User: An arginine flanked by a leucine and an aspartate marks a largely helical site on NusB, the transcription antitermination protein of Acinetobacter baylyi. How does this nanobody meet it?

Target: MSQTLQAAYAAKRKARRFAVQGIYEWQMSRNPVHEIEARTRVENAMHKVDLGYYHELLTQVVAQHETLDTLLVPVLDRELNALDGVELATLRLGAYELRDHLEIPYRVVLDEAIELAKHFGGADSHKYINGVLDRLASRLREAEKQQAN

Starting nanobody: QVQLVESGGGVVQPGRSLRLSCAASGSISNIHRMGWYRQAPGKQRELVASITISTSITNYADSVKGRFTISRDNSKNTMYLQMNSLKPEDTAVYYCYAMKELRDSSGIIDYKDYWGQGTQVTVSS

The two are predicted to dock like this:
């Protein structure tokens, strides 16, 4: 993998990390997303972050959270309000990428969600998140999953 | 329920341009995303570009970024792929793709994929 591609993946990974934190903050506070983003950009060193992707993830996941939740419910083993807040934010972001970022292979979406869960979540959160998103991918990425087998 | 008809394929020299069109008809009110895939001989079908209908957010494969542009005309239910600076590796059958959102009375969401028949693009001398 070239150094340029490695940097682009790293920039998107950082975008996801800030997006999950912003989505979580929105879930807990219901502060306006534009205020969350403005504060995050001021308070953090973000020069190596894919800022466009960060902005998209934060704004679109929050704006579409009801539809994303409707996608998640059939593949959860518990009610939405029983999820840890960081788990919910991570699942919402992963569902968004699975549905709307078809250029990202579903395995990469799952791997990045696992990384977010390992970074922010509890000891077994990544296993739960992987299972949920894998089941969702069977619905949203059926053809891609069949080709991978 | 959804019919997708591609046009605009052909044979061109390297460095030239083509514009593909995809007309959507049928039960099209709930299309969530549209896009273009391509399949070269002996390779798997791959995403080229897509657009989310409600937001107009576009996404591109790395191999075509900066050269291809996806757009659509809401009044005609037609999606376009402008392909500039074509290379021999762009040779493939190009398929129009649509993802339709299905929602039942209970609010459960599912998505269904629809495909066009494909149009051949050949880039050679």

Model: Every structure and binding effect here is a prediction, with no measurement behind it. Numbering runs sequentially along each chain, without an antibody scheme.

That arginine is the target's Arg99. From the binder's CDR1, His32 hydrogen-bonds to it and to neighboring Asp100, whose backbone also bonds to binder Arg33. CDR2 reaches target Glu56, Gln60, His101 and Glu103, while CDR3 spans target Thr67, Leu71, Arg139 and Leu140. Binder Leu47 and Tyr97 rest against target Leu102.

User: What does lysine in place of the binder's Thr58 do?

Model: Computed binding goes up, and this candidate becomes the template for further mutations. Neither residue at this CDR2 position keeps in touch with the target, so the contacts don't explain the gain.

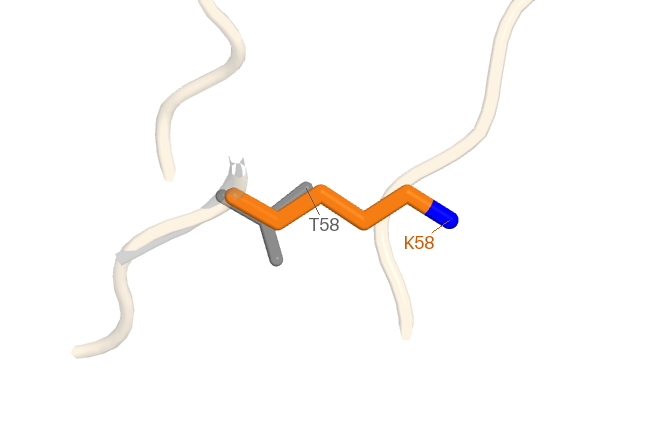
Lysine in place of Thr58, old side chain gray and new orange; target residues, blue in close-ups, are too distant to appear. These views use one predicted model apiece and draw its polar contacts as dashes; the discussion ignores those that don't recur across predictions.

User: And glutamine in place of Glu101?

Model: Predicted affinity is far lower. This CDR3 glutamate only grazes target Thr67, yet the candidate has no reliable docked position. Glutamine is similar in size but neutral, so the charge may matter, perhaps for the loop's shape.

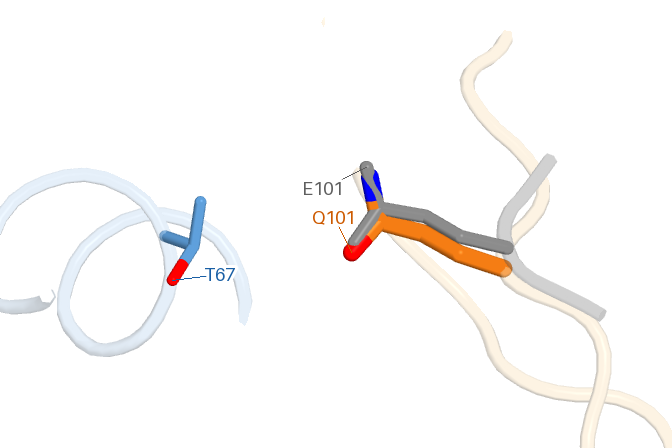
Glutamine in place of Glu101, beside target Thr67.

User: What about isoleucine in place of Arg33, leucine in place of Arg103 and glutamate in place of Asp110?

Model: The candidate ranks far worse, with no dependable complex. In the template, Arg33 bonds to target Asp100's backbone, Arg103 brushes target Thr67, and Asp110 forms a salt bridge with target Arg139. Any of the mutations could be responsible.

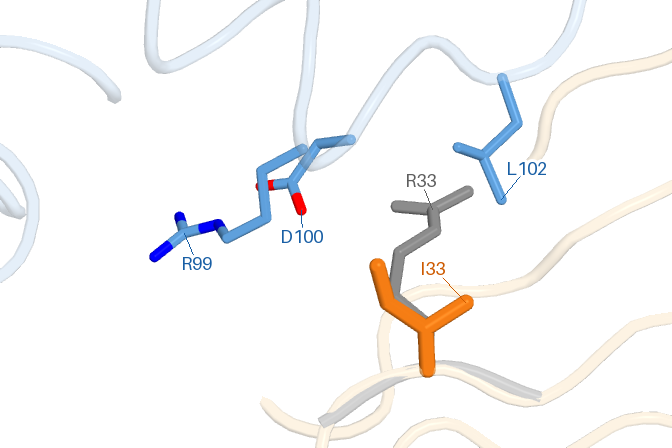
Isoleucine in place of Arg33, overlaid on the template's pose near target Arg99, Asp100 and Leu102.

User: Asparagine in place of Arg33, proline in place of Ile57 and phenylalanine in place of Asn59?

Model: The calculation strongly disfavors them and leaves the placement uncertain. Binder Arg33 and Asn59 both bond to target Asp100's backbone in this template, and Ile57 lies against target Glu56 and Gln60. Phenylalanine's side chain cannot supply that bond, and proline may distort CDR2.

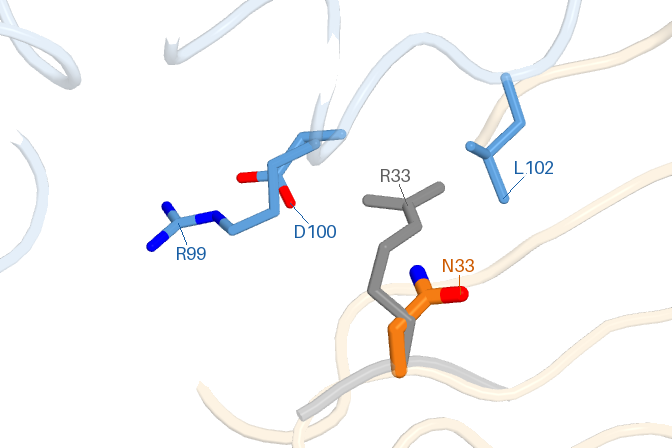
Asparagine in place of Arg33, overlaid on the template's pose near target Arg99, Asp100 and Leu102.

User: How does asparagine in place of Ser56 fare?

Model: It ranks about the same, so the template stays. Both are small polar residues, and neither engages the target steadily from this CDR2 position.

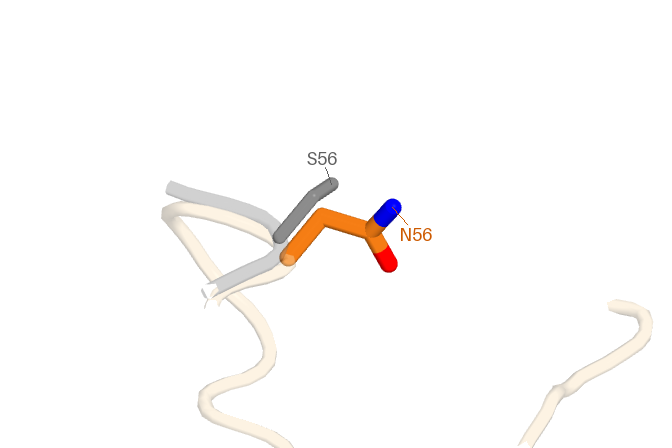
Asparagine in place of Ser56, with no target residue near enough to draw.

User: Tryptophan in place of Thr55, tyrosine in place of Ile109 and valine in place of Tyr111?

Model: Computed binding drops sharply, and no convincing arrangement emerges. Thr55 skims target Gln60, Ile109 sits against target Thr67 and Thr70, and Tyr111 covers target Leu71 and Arg99, hydrogen-bonding to the latter. Valine lacks tyrosine's reach and hydroxyl, one possible cause among several.

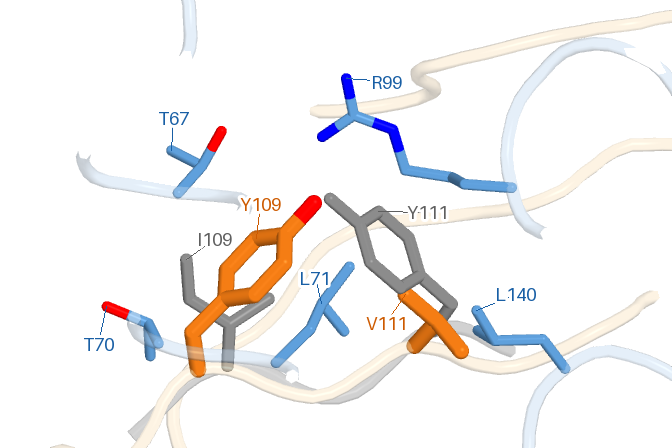
Tyrosine in place of Ile109 and valine in place of Tyr111, with target Thr67, Thr70, Leu71 and Arg99.

User: Glutamate in place of Gly107, phenylalanine in place of Ile108 and threonine in place of Asp110?

Model: By the model, this candidate is much less likely to bind, and its position is unresolved. Gly107 and Ile108 hardly reach target Thr70. Neutral threonine cannot keep the salt bridge to target Arg139, though losing glycine's flexibility could also hurt CDR3.

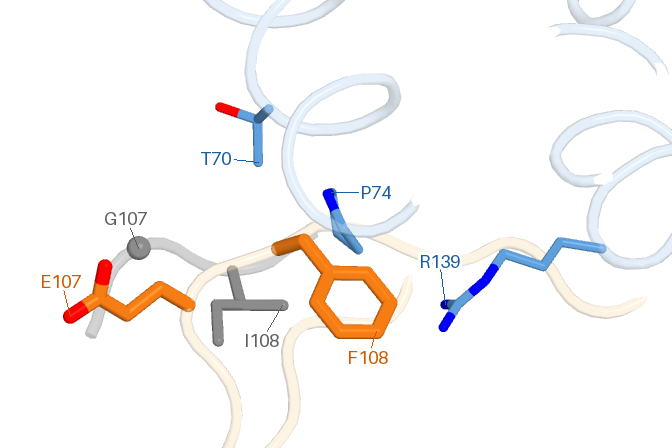
Glutamate in place of Gly107 and phenylalanine in place of Ile108, with target Thr70, Pro74 and Arg139.

User: What about threonine in place of Arg33, alone?

Model: It ranks far worse, without a trustworthy docking. Threonine is probably too short to reproduce arginine's bond to target Asp100's backbone, and nothing here appears to compensate.

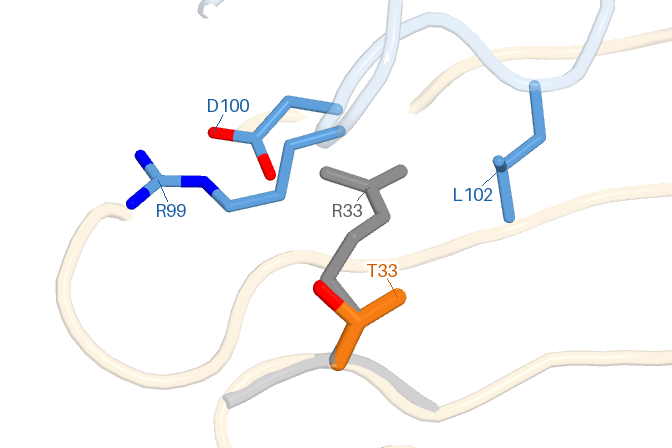
Threonine in place of Arg33, overlaid on the template's pose near target Arg99, Asp100 and Leu102.

User: And phenylalanine in place of Ile108, alone?

Model: Predicted affinity is lower. Isoleucine just brushes target Thr70, whereas the larger ring settles against target Pro74. That new contact doesn't explain the decline, but it shows that added packing need not help.

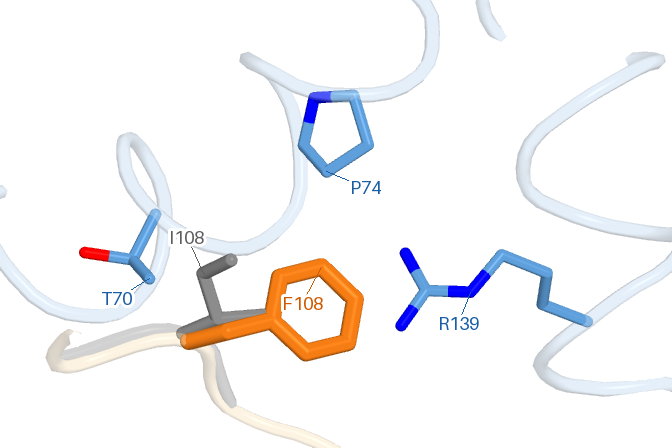
Phenylalanine in place of Ile108, with target Thr70, Pro74 and Arg139.

User: Tyrosine in place of both Arg33 and Asn59, with glutamine in place of Tyr111?

Model: This combination is heavily disfavored by the calculation, with no clear binding geometry. It replaces the side chains bonded to target Asp100's backbone and removes the ring lying over target Leu71 and Arg99. Those effects cannot be separated.

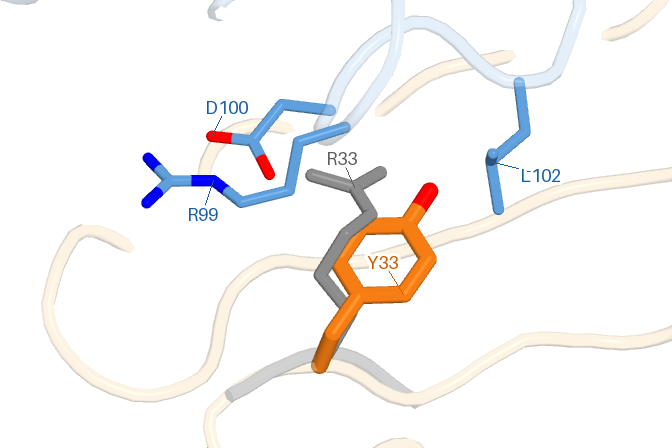
Tyrosine in place of Arg33, overlaid on the template's pose near target Arg99, Asp100 and Leu102.

User: Tyrosine in place of His32, arginine in place of Met99 and glutamine in place of Glu101?

Model: Computed binding falls steeply, leaving the new contacts unknown. In the template, His32 bonds to target Arg99 and Asp100, while CDR3's Met99 only skims that arginine. Glutamine at 101 causes a large drop by itself, so this says little about the other mutations.

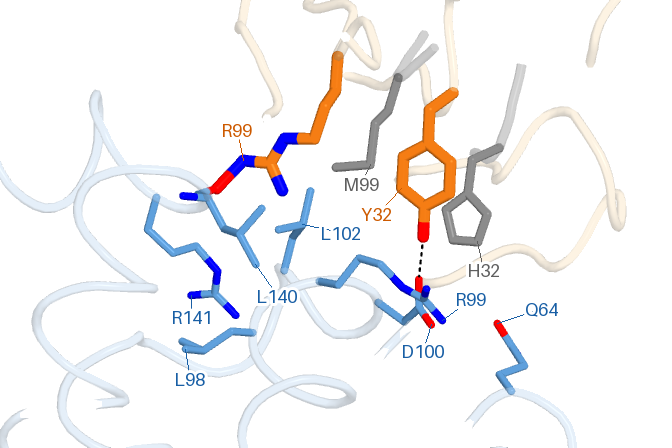
Tyrosine in place of His32 and arginine in place of Met99, with target Gln64, Arg99, Asp100 and Leu140.

User: Histidine in place of Arg33, arginine in place of Gly107 and phenylalanine in place of Tyr111?

Model: The candidate ranks much worse and cannot be placed reliably. Phenylalanine lacks the hydroxyl for bonding to target Arg99, histidine may miss target Asp100's backbone, and arginine adds bulk near target Thr70. Each could contribute.

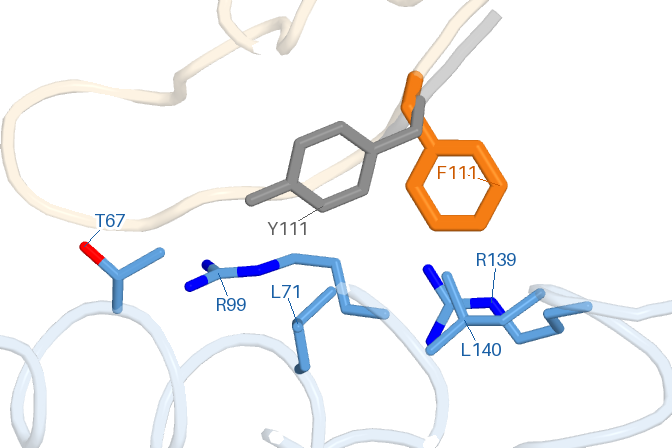
Phenylalanine in place of Tyr111, overlaid on the template's pose near target Leu71, Arg99 and Leu140.

User: Tyrosine in place of His32, isoleucine in place of Arg33 and arginine in place of Met99?

Model: Predicted affinity is far higher, and this becomes the template. Tyr32 keeps histidine's bonds to target Arg99 and Asp100 and adds one to Gln64. Ile33 trades the backbone bond for hydrophobic contact with target Leu102. Where methionine made only slight contact, the binder's new Arg99 bonds to the backbones of target Arg99 and Leu140 and lies against that leucine.

Framework Gln44 and Arg45 also gain bonds to target Gln147, while binder Asn59 and Ile109 lose theirs to target Asp100 and Arg139, respectively. Each mutation also appears in a strongly disfavored candidate, so context seems to matter, and none earns the credit alone.

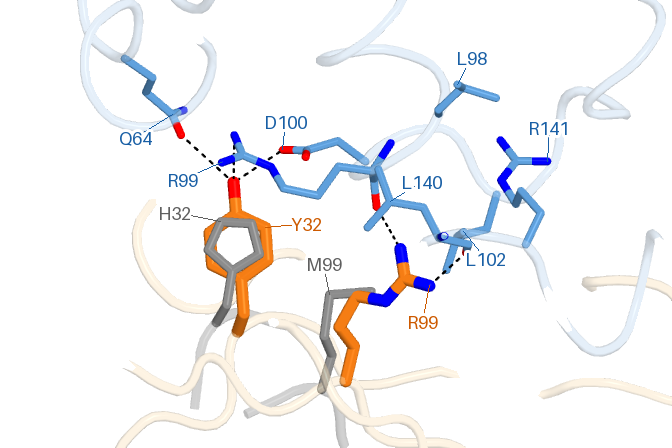
Tyrosine in place of His32 and arginine in place of Met99, with target Gln64, Arg99, Asp100 and Leu140.

User: What does threonine in place of Lys58 do now?

Model: Computed binding is essentially unchanged, and the template keeps lysine. Neither residue has a lasting target contact, and lysine's earlier advantage isn't evident in this background.

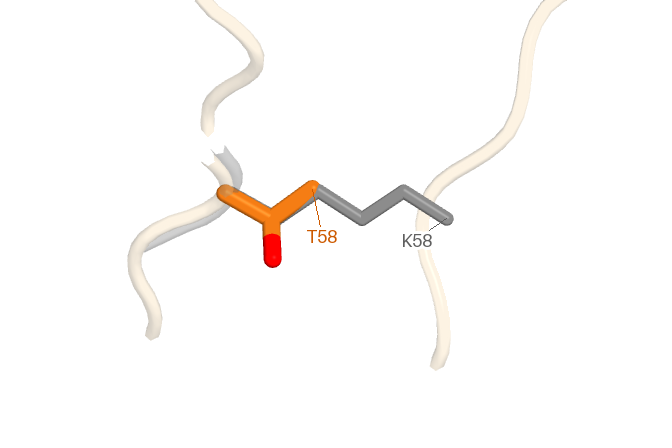
Threonine in place of Lys58, with no target residue near enough to draw.

User: Valine in place of Asn59, serine in place of Glu101 and lysine in place of Arg103?

Model: Binding becomes far less likely, by the model. Valine still rests on target Glu103, and the other mutations lose only glancing contact with target Thr67. The contacts don't account for so large a fall, though binder Glu101's charge is again missing.

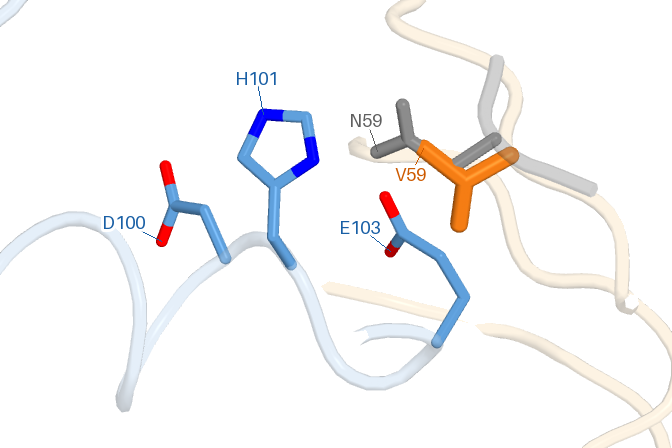
Valine in place of Asn59, with target Asp100, His101 and Glu103.

User: And valine in place of Arg103?

Model: It ranks about level with the template, which stays. The faint contact with target Thr67 disappears, suggesting that neither it nor this positive charge contributes much.

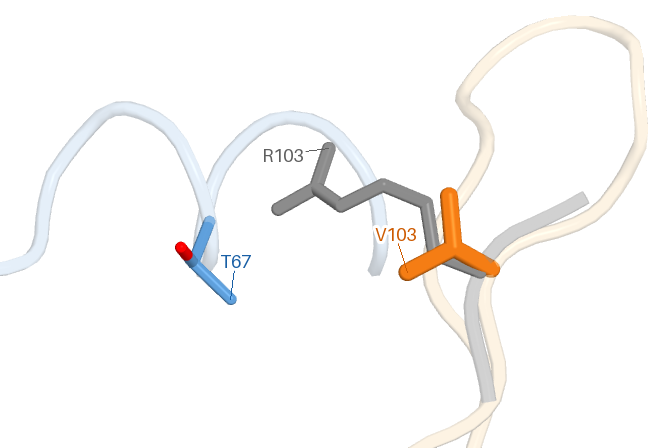
Valine in place of Arg103, near target Thr67.

User: Valine in place of Ile33, serine in place of Ile109 and asparagine in place of Tyr111?

Model: Predicted affinity is much lower, with no credible complex. Ile33 meets target Leu102, Ile109 meets target Thr67, and Tyr111 covers target Leu71, Arg99 and Leu140. Every replacement is smaller, so lost nonpolar packing is a plausible cause.

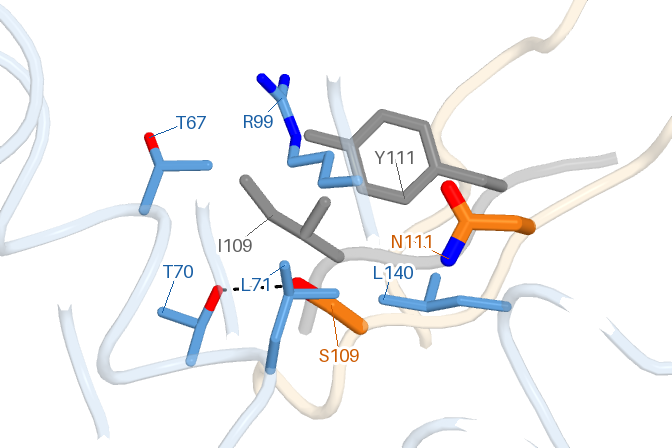
Serine in place of Ile109 and asparagine in place of Tyr111, with target Thr67, Leu71, Arg99 and Leu140.

User: Which design ranks best overall?

Model: The template carrying Tyr32, Ile33, Lys58 and Arg99 ranks far better than the start, and its interface is confidently predicted.

Final nanobody: QVQLVESGGGVVQPGRSLRLSCAASGSISNIYIMGWYRQAPGKQRELVASITISTSIKNYADSVKGRFTISRDNSKNTMYLQMNSLKPEDTAVYYCYARKELRDSSGIIDYKDYWGQGTQVTVSS

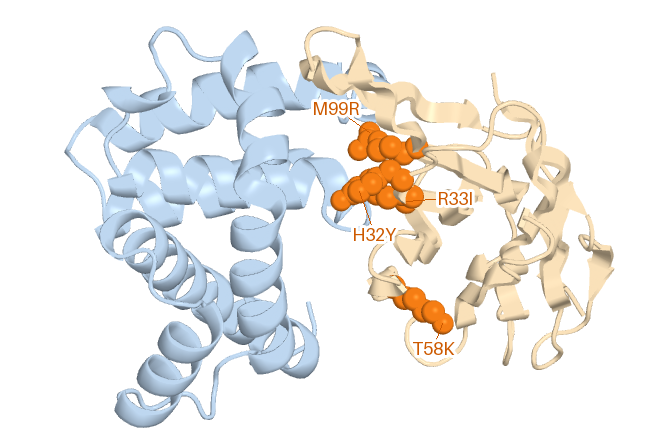
The final complex, with the target pale blue, the binder pale orange and side chains that differ from the start as orange spheres.

User: What does this target want from a binder?

Model: The predictions favor hydrogen bonds around target Arg99 and Asp100, bordered by nonpolar packing. On the binder, that means a combination of tyrosine at 32 for packing and polar reach, isoleucine at 33 against target Leu102, and arginine at 99 as a long donor to the target's backbone.

Retained binder residues complete the surface: aromatic Tyr111 over target Leu71, Arg99 and Leu140, acidic Asp110 opposite target Arg139, Leu47 and Tyr97 around target Leu102, and nonpolar Ile57 and Ile109 against the helices. No single mutation isolates their contributions.

The calculations also favor keeping binder Glu101, despite its slight contact. They disfavor phenylalanine at 108, threonine alone at 33, and combinations that shrink Tyr111 or replace Asp110. Asparagine at 56 and valine at 103 appear tolerated, with no predicted gain.